# Mutating a nanobody against a YlbF family regulator

The target is a YlbF family regulator from Clostridiaceae, possibly a single domain of it, and the binder is a 123-residue nanobody.

Target sequence: MNIYDKFNELAAELKIHPDVVAFREAALKIQADETKSKMLEDFRKIQIAAYTESMDTGKVTDETTEKMQNFASVIQTNPDINEYLQAEVRFSILFEDMMKIINDAVGVDVIGAGK

Starting nanobody: QVQLQESGGGLVQPGGSLRLSCAASGDISTIRGYGWYRQAPGHQRELVAVKPGIGLTGYTESVKGRFTISRDNARKMVYLQMNSLKPEDTAVYYCNAQTPLGLPIPDDPYNYWGQGTQVTVSS

Numbering is sequential along each chain, with no antibody scheme. All structures and effects on binding are computed, and none has been tested by experiment.

The nanobody starts on a largely helical surface. Its CDR3 lays Pro100, Leu101, Leu103, Pro104 and Ile105 across a mostly hydrophobic stretch that includes target Phe43, Ala50, Val60, Met68 and Leu85. Binder Arg32, Val50 and Gln98 gather around target Tyr51, while binder Lys51 and Arg71 form salt bridges with target Glu96.

Each step mutates the reference, meaning the best design so far.

## Step 1: Ile31Asp

Ile31Asp in CDR1 is expected to reduce affinity sharply. The isoleucine only grazes target Val89, yet with aspartate the model finds no reliable pose. So faint a contact does not explain the loss; a charge may be costly beside this nonpolar spot, or the isoleucine may support its own loop. The starting design remains the reference.

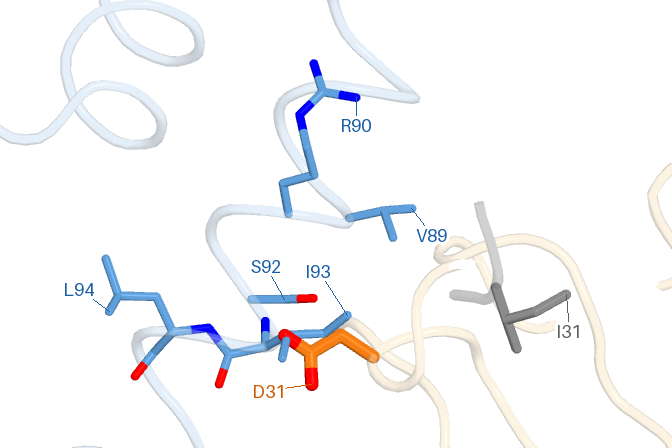
Ile31Asp laid onto the earlier pose near target Val89 and Ile93, with the old side chain gray, the new one orange and target residues blue. Dashes in these pictures mark polar contacts in a single prediction; only those that persist from model to model count as bonds in the text.

## Step 2: Arg32Asn, Gly53Leu and Leu103Ile

With Arg32Asn, Gly53Leu and Leu103Ile, predicted binding is essentially unchanged. In CDR2, Leu53 packs against target Ser92 and Ile93, and in CDR3, Ile103 adds target Ala50 and Thr65 to the Met68 contact. However, CDR1 position 32 gives up its hydrogen bond to target Tyr51, and binder Lys51 loses its salt bridge. Gains and losses may cancel, and the mutations are not kept.

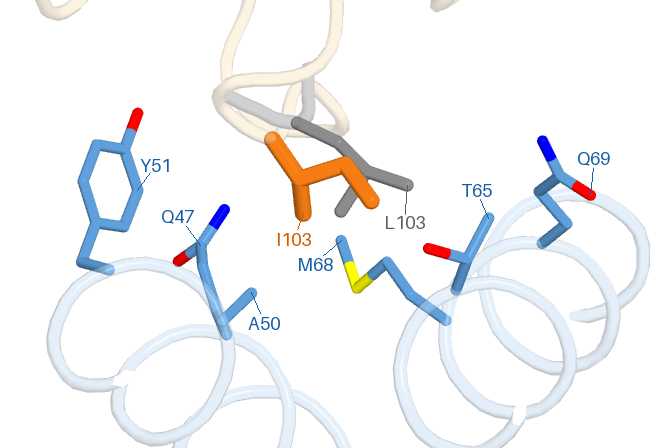
Leu103Ile beside target Ala50, Thr65 and Met68.

## Step 3: Arg32Asn and Pro52Ile

Arg32Asn and Pro52Ile together are expected to enhance affinity. Asn32 trades the hydrogen bond to target Tyr51 for packing on target Val89. In CDR2, where the proline had no lasting contact, Ile52 rests against target Tyr51, and binder Leu56 joins it. Covering this aromatic ring plausibly outweighs the lost contacts, including the salt bridge from binder Lys51, though neither mutation is tested alone. This becomes the reference.

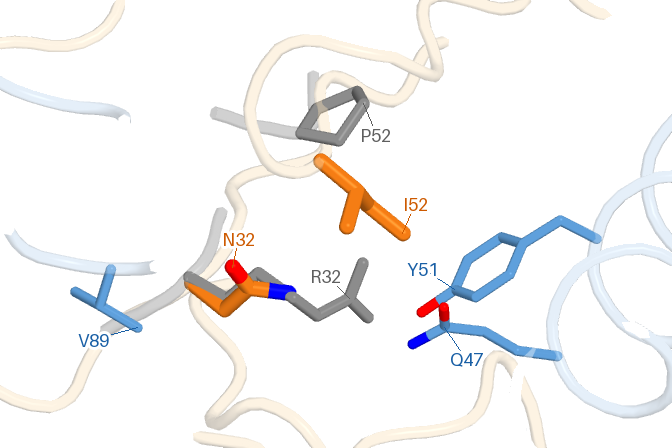
Arg32Asn and Pro52Ile with target Gln47, Tyr51 and Val89.

## Step 4: Ser29Asn, Leu103Phe and Pro104Ile

Ser29Asn, Leu103Phe and Pro104Ile leave predicted binding about level. CDR1 position 29 stays peripheral, but CDR3 rearranges. Phe103 spreads from target Met68 onto Phe43, Ile46, Gln47 and Tyr51. Ile104 leaves the proline's site around target Ala50 and Val60 for target Phe43, Met68 and Ala72, and binder Pro100 loses its backbone hydrogen bond to target Gln47. The surface seems to accept more than one hydrophobic arrangement. The reference stays.

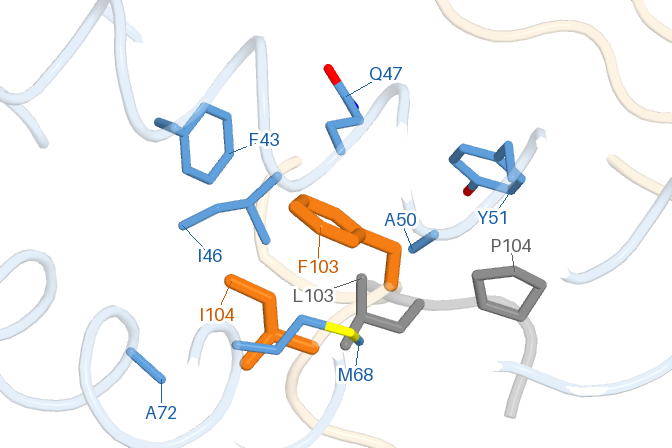
Leu103Phe and Pro104Ile among target Phe43, Tyr51, Met68 and Ala72.

## Step 5: Ile105Leu

Ile105Leu in CDR3 makes no appreciable difference to predicted binding. Leucine keeps the contact with target Val60 and adds Thr65, while the backbone of binder Gly102 gains a hydrogen bond to target Gln47. Either aliphatic shape appears to suffice, and Ile105 is retained.

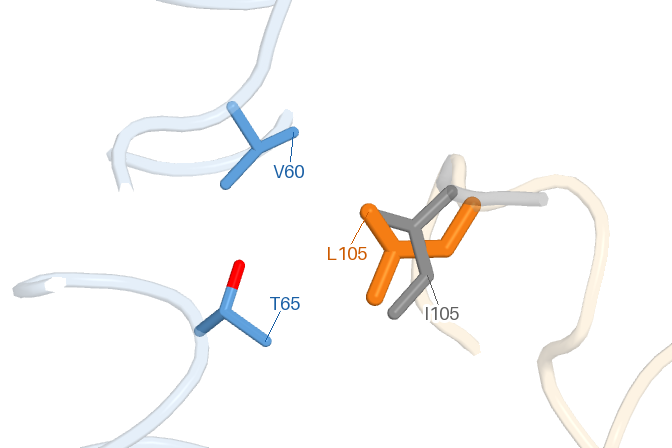
Ile105Leu next to target Val60 and Thr65.

## Step 6: Ile52Val

After Ile52Val, predicted binding is again much the same. Valine still packs against target Tyr51, suggesting that a shorter branched side chain covers the ring adequately. The reference keeps Ile52.

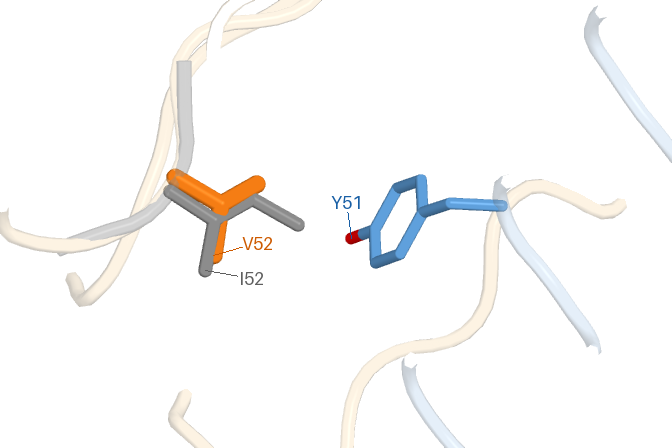
Ile52Val against target Tyr51.

## Step 7: Ile31Phe, Gly58Lys and Leu103Ile

Combining Ile31Phe, Gly58Lys and Leu103Ile improves predicted binding. Phe31, like the isoleucine, only brushes target Val89. Lys58 in CDR2 packs against target Met55, probably through its long hydrocarbon stem, where glycine hardly reached. Ile103 adds target Ala50 to Met68, and binder Gly102 hydrogen-bonds to target Gln47, although binder Leu56 leaves target Tyr51. No single mutation can be credited, and all three enter the reference.

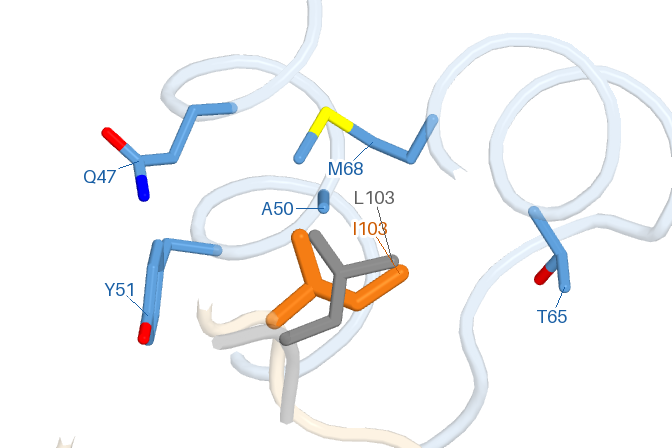
Leu103Ile with target Gln47, Ala50 and Met68.

## Step 8: Tyr34Arg, Ile54Val and Leu101Ile

Tyr34Arg, Ile54Val and Leu101Ile are expected to reduce affinity. In CDR1, Tyr34 hydrogen-bonds to target Glu96, whereas arginine finds no stable partner despite its complementary charge. In CDR2, the shorter Val54 loses target Phe91. Ile101 loses target Ile75, and the Gly102 hydrogen bond also goes. These losses probably add up, and the set is discarded.

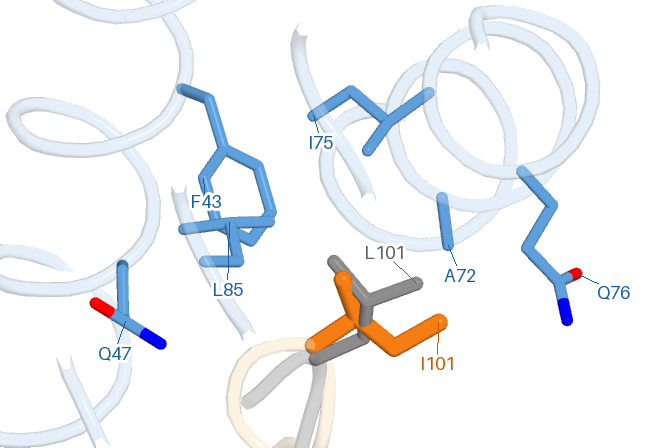
Leu101Ile among target Phe43, Ala72, Ile75 and Gln76.

## Step 9: Leu101Phe and Tyr110Trp

With Leu101Phe and Tyr110Trp, both in CDR3, predicted binding is reduced. Phe101 keeps the leucine's partners and also reaches target Leu85. Trp110 still packs on target Gln76 but lacks the tyrosine's hydrogen bond to it. That missing bond, or strain from the larger side chains, may outweigh the added packing. The reference stands.

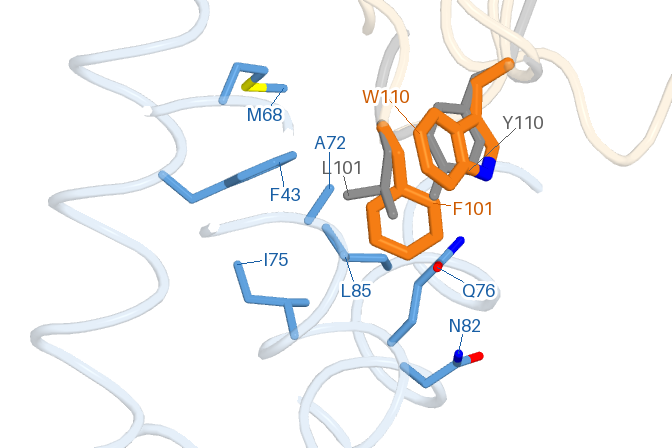
Leu101Phe and Tyr110Trp near target Phe43, Gln76 and Leu85.

## Step 10: Ser29Trp, Lys58Tyr and Ile103Glu

Ser29Trp, Lys58Tyr and Ile103Glu lower predicted binding drastically, and no dependable pose emerges. Beforehand, Ser29 sits at the margin, Lys58 lies on target Met55, and Ile103 lies on target Ala50 and Met68. A carboxylate on that last, nonpolar patch is a likely problem, although the new aromatic residues could contribute. None is adopted.

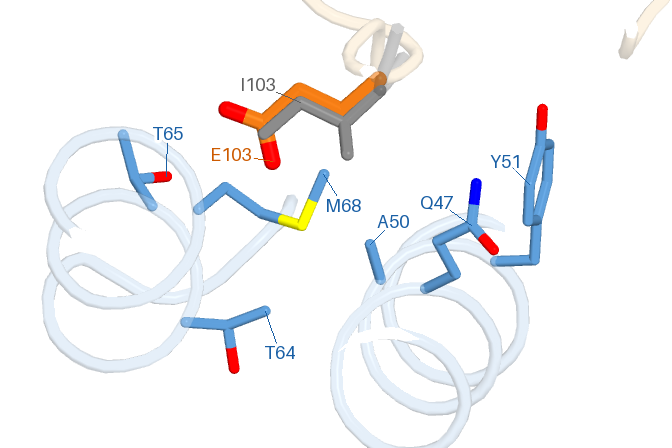
Ile103Glu by target Ala50, Tyr51 and Met68.

## Step 11: Tyr59Trp, Gly102Trp and Ile103Lys

Tyr59Trp, Gly102Trp and Ile103Lys are expected to reduce affinity greatly. CDR2 position 59 still only skims target Met55, but the pose shifts. Trp102 loses the glycine's backbone bond to target Gln47 and takes over target Ala50 and Met68, while Lys103 moves to target Gln69. Framework Asn73 loses its hydrogen bonds to target Glu96 and Asp97. Bulk and charge in this loop may unseat the wider interface. The reference is retained.

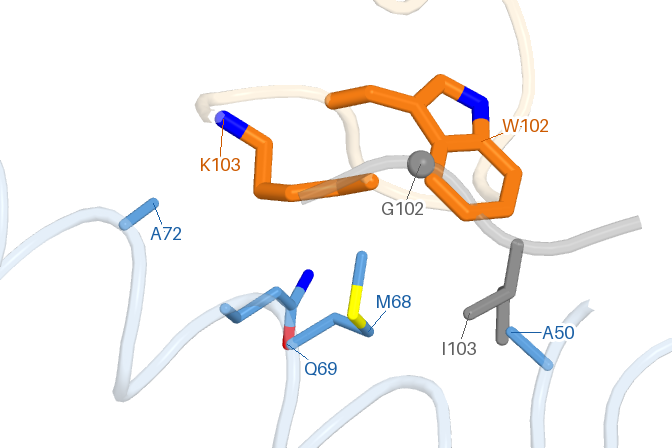
Gly102Trp and Ile103Lys near target Ala50, Met68 and Gln69, with the old binder laid onto the new pose.

## Step 12: Ile54Ala, Pro100Val and Tyr110Asp

Under Ile54Ala, Pro100Val and Tyr110Asp, predicted binding is reduced. Ala54 keeps target Ser92 but loses the rings of Phe91 and Phe95. Val100 preserves the backbone bond to target Gln47 while exchanging target Val89 for Phe43, and Asp110 no longer holds target Gln76. As in step 8, shortening position 54 accompanies a decline, though neither step isolates it. The mutations are dropped.

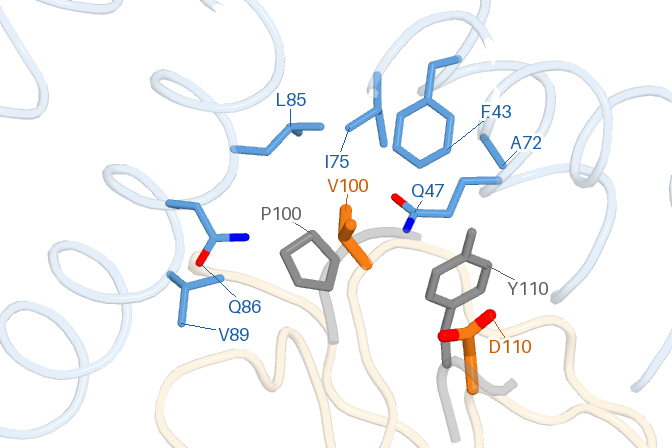
Pro100Val and Tyr110Asp with target Phe43, Gln47, Leu85 and Val89.

## Step 13: Leu56Ala and Tyr59Lys

Leu56Ala and Tyr59Lys in CDR2 are expected to reduce affinity. Position 56 has no persistent target contact before or after, and position 59 stays at the fringe of target Met55, so their own contacts offer no explanation. Framework Leu47 does lose its packing on target Tyr51, hinting at an indirect structural effect. The reference is unchanged.

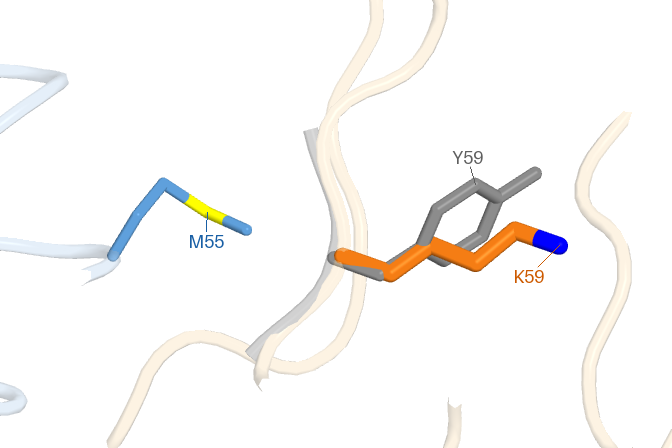
Tyr59Lys near target Met55.

## Step 14: Gly55Phe

Gly55Phe in CDR2 is expected to enhance affinity. The glycine makes no lasting contact, whereas the phenylalanine packs against target Arg44, whose long stem and flat, charged end suit an aromatic ring. Binder Leu56 also returns to target Tyr51. The new packing apparently outweighs the loss of the salt bridge between binder Arg71 and target Glu96. This variant becomes the reference.

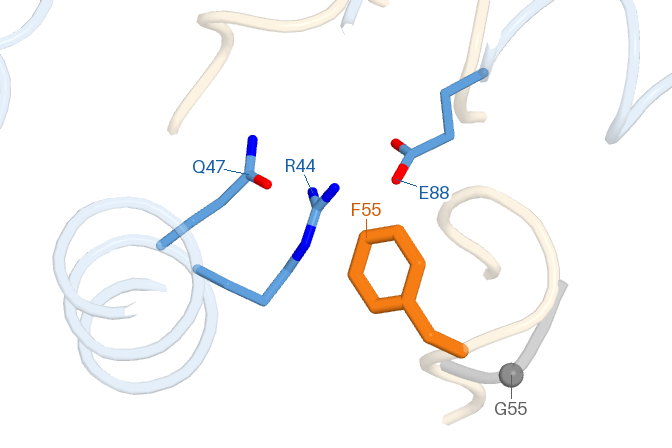
Gly55Phe with target Arg44, Gln47 and Glu88.

## Step 15: Lys58Arg, Tyr59Thr and Gln98Phe

Lys58Arg, Tyr59Thr and Gln98Phe leave predicted binding effectively unchanged. Arg58 stays on target Met55, giving up Thr52 but forming a salt bridge with target Asp56. Thr59 remains marginal. In CDR3, Phe98 replaces a hydrogen bond to target Tyr51 with packing. Binder Arg71 regains its salt bridge, while Leu56 loses its contact. These exchanges seem to balance, and the reference stays.

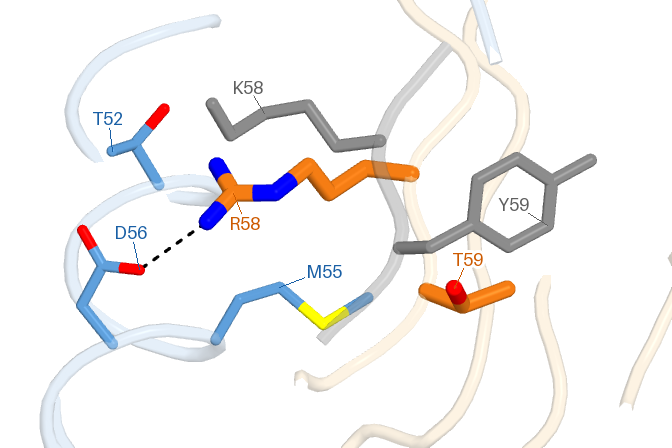
Lys58Arg and Tyr59Thr near target Thr52, Met55 and Asp56.

## Step 16: Gly53Ile, Leu56Thr and Ile103Pro

With Gly53Ile, Leu56Thr and Ile103Pro, predicted binding falls steeply. Ile53 hardly reaches target Ser92, just like the glycine. Thr56 and binder Leu47 both lose target Tyr51. Pro103 keeps target Met68 but loses Gln47 and Ala50, and the Gly102 hydrogen bond disappears. Proline may distort CDR3 while target Tyr51 is left less covered. The set is not carried forward.

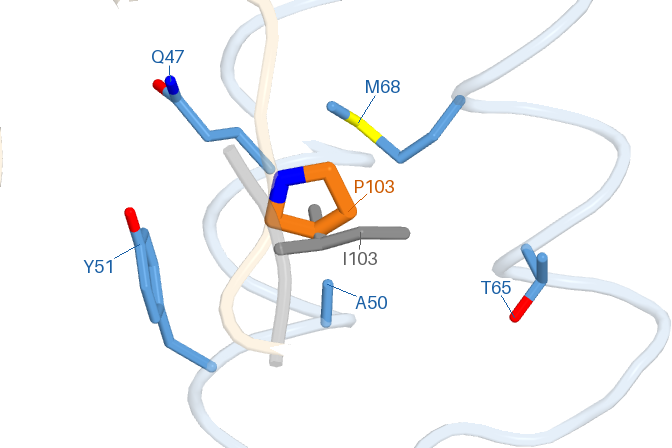
Ile103Pro beside target Gln47, Ala50 and Met68.

## The resulting design

The best design is the reference from step 14, carrying Ile31Phe, Arg32Asn, Pro52Ile, Gly55Phe, Gly58Lys and Leu103Ile. Its predicted binding is greatly improved over the start, and the modeled interface is moderately confident.

Final nanobody: QVQLQESGGGLVQPGGSLRLSCAASGDISTFNGYGWYRQAPGHQRELVAVKIGIFLTKYTESVKGRFTISRDNARKMVYLQMNSLKPEDTAVYYCNAQTPLGIPIPDDPYNYWGQGTQVTVSS

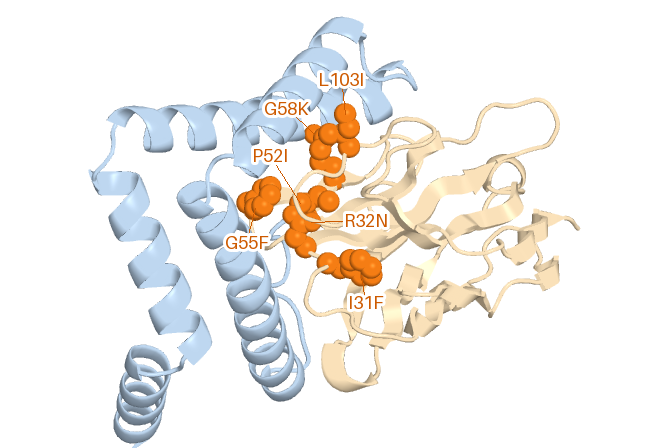
The final complex, with the target pale blue, the binder pale orange and side chains that differ from the start as orange spheres.

## What this target wants from a binder

The predictions favor broad hydrophobic coverage. Target Tyr51 is central, surrounded by binder Leu47, Val50, Ile52, Leu56 and Pro104 and hydrogen-bonded by Gln98. Valine serves about as well at position 52. CDR2 extends the interface with an aromatic residue at 55 against target Arg44, the only gain traced to a single mutation. The favored design also has isoleucine at 54 on target Phe95 and a long side chain at 58 on target Met55.

In CDR3, the predictions favor Leu101 against target Phe43, Ala72 and Ile75, a hydrophobic residue such as isoleucine at 103 on target Ala50 and Met68, and isoleucine or leucine at 105 on target Val60. The backbones of Pro100 and Gly102 hydrogen-bond to target Gln47. Binder Lys51 and Asn73 meet acidic target Glu96 and Asp97, although predicted binding can improve even as a salt bridge is lost.

The clearest thing to avoid is aspartate at binder position 31. Evidence from combined mutations also argues against charge or proline at 103, bulk at 102, shorter side chains at 54 and 56, and replacing Tyr34, Leu101 or Tyr110.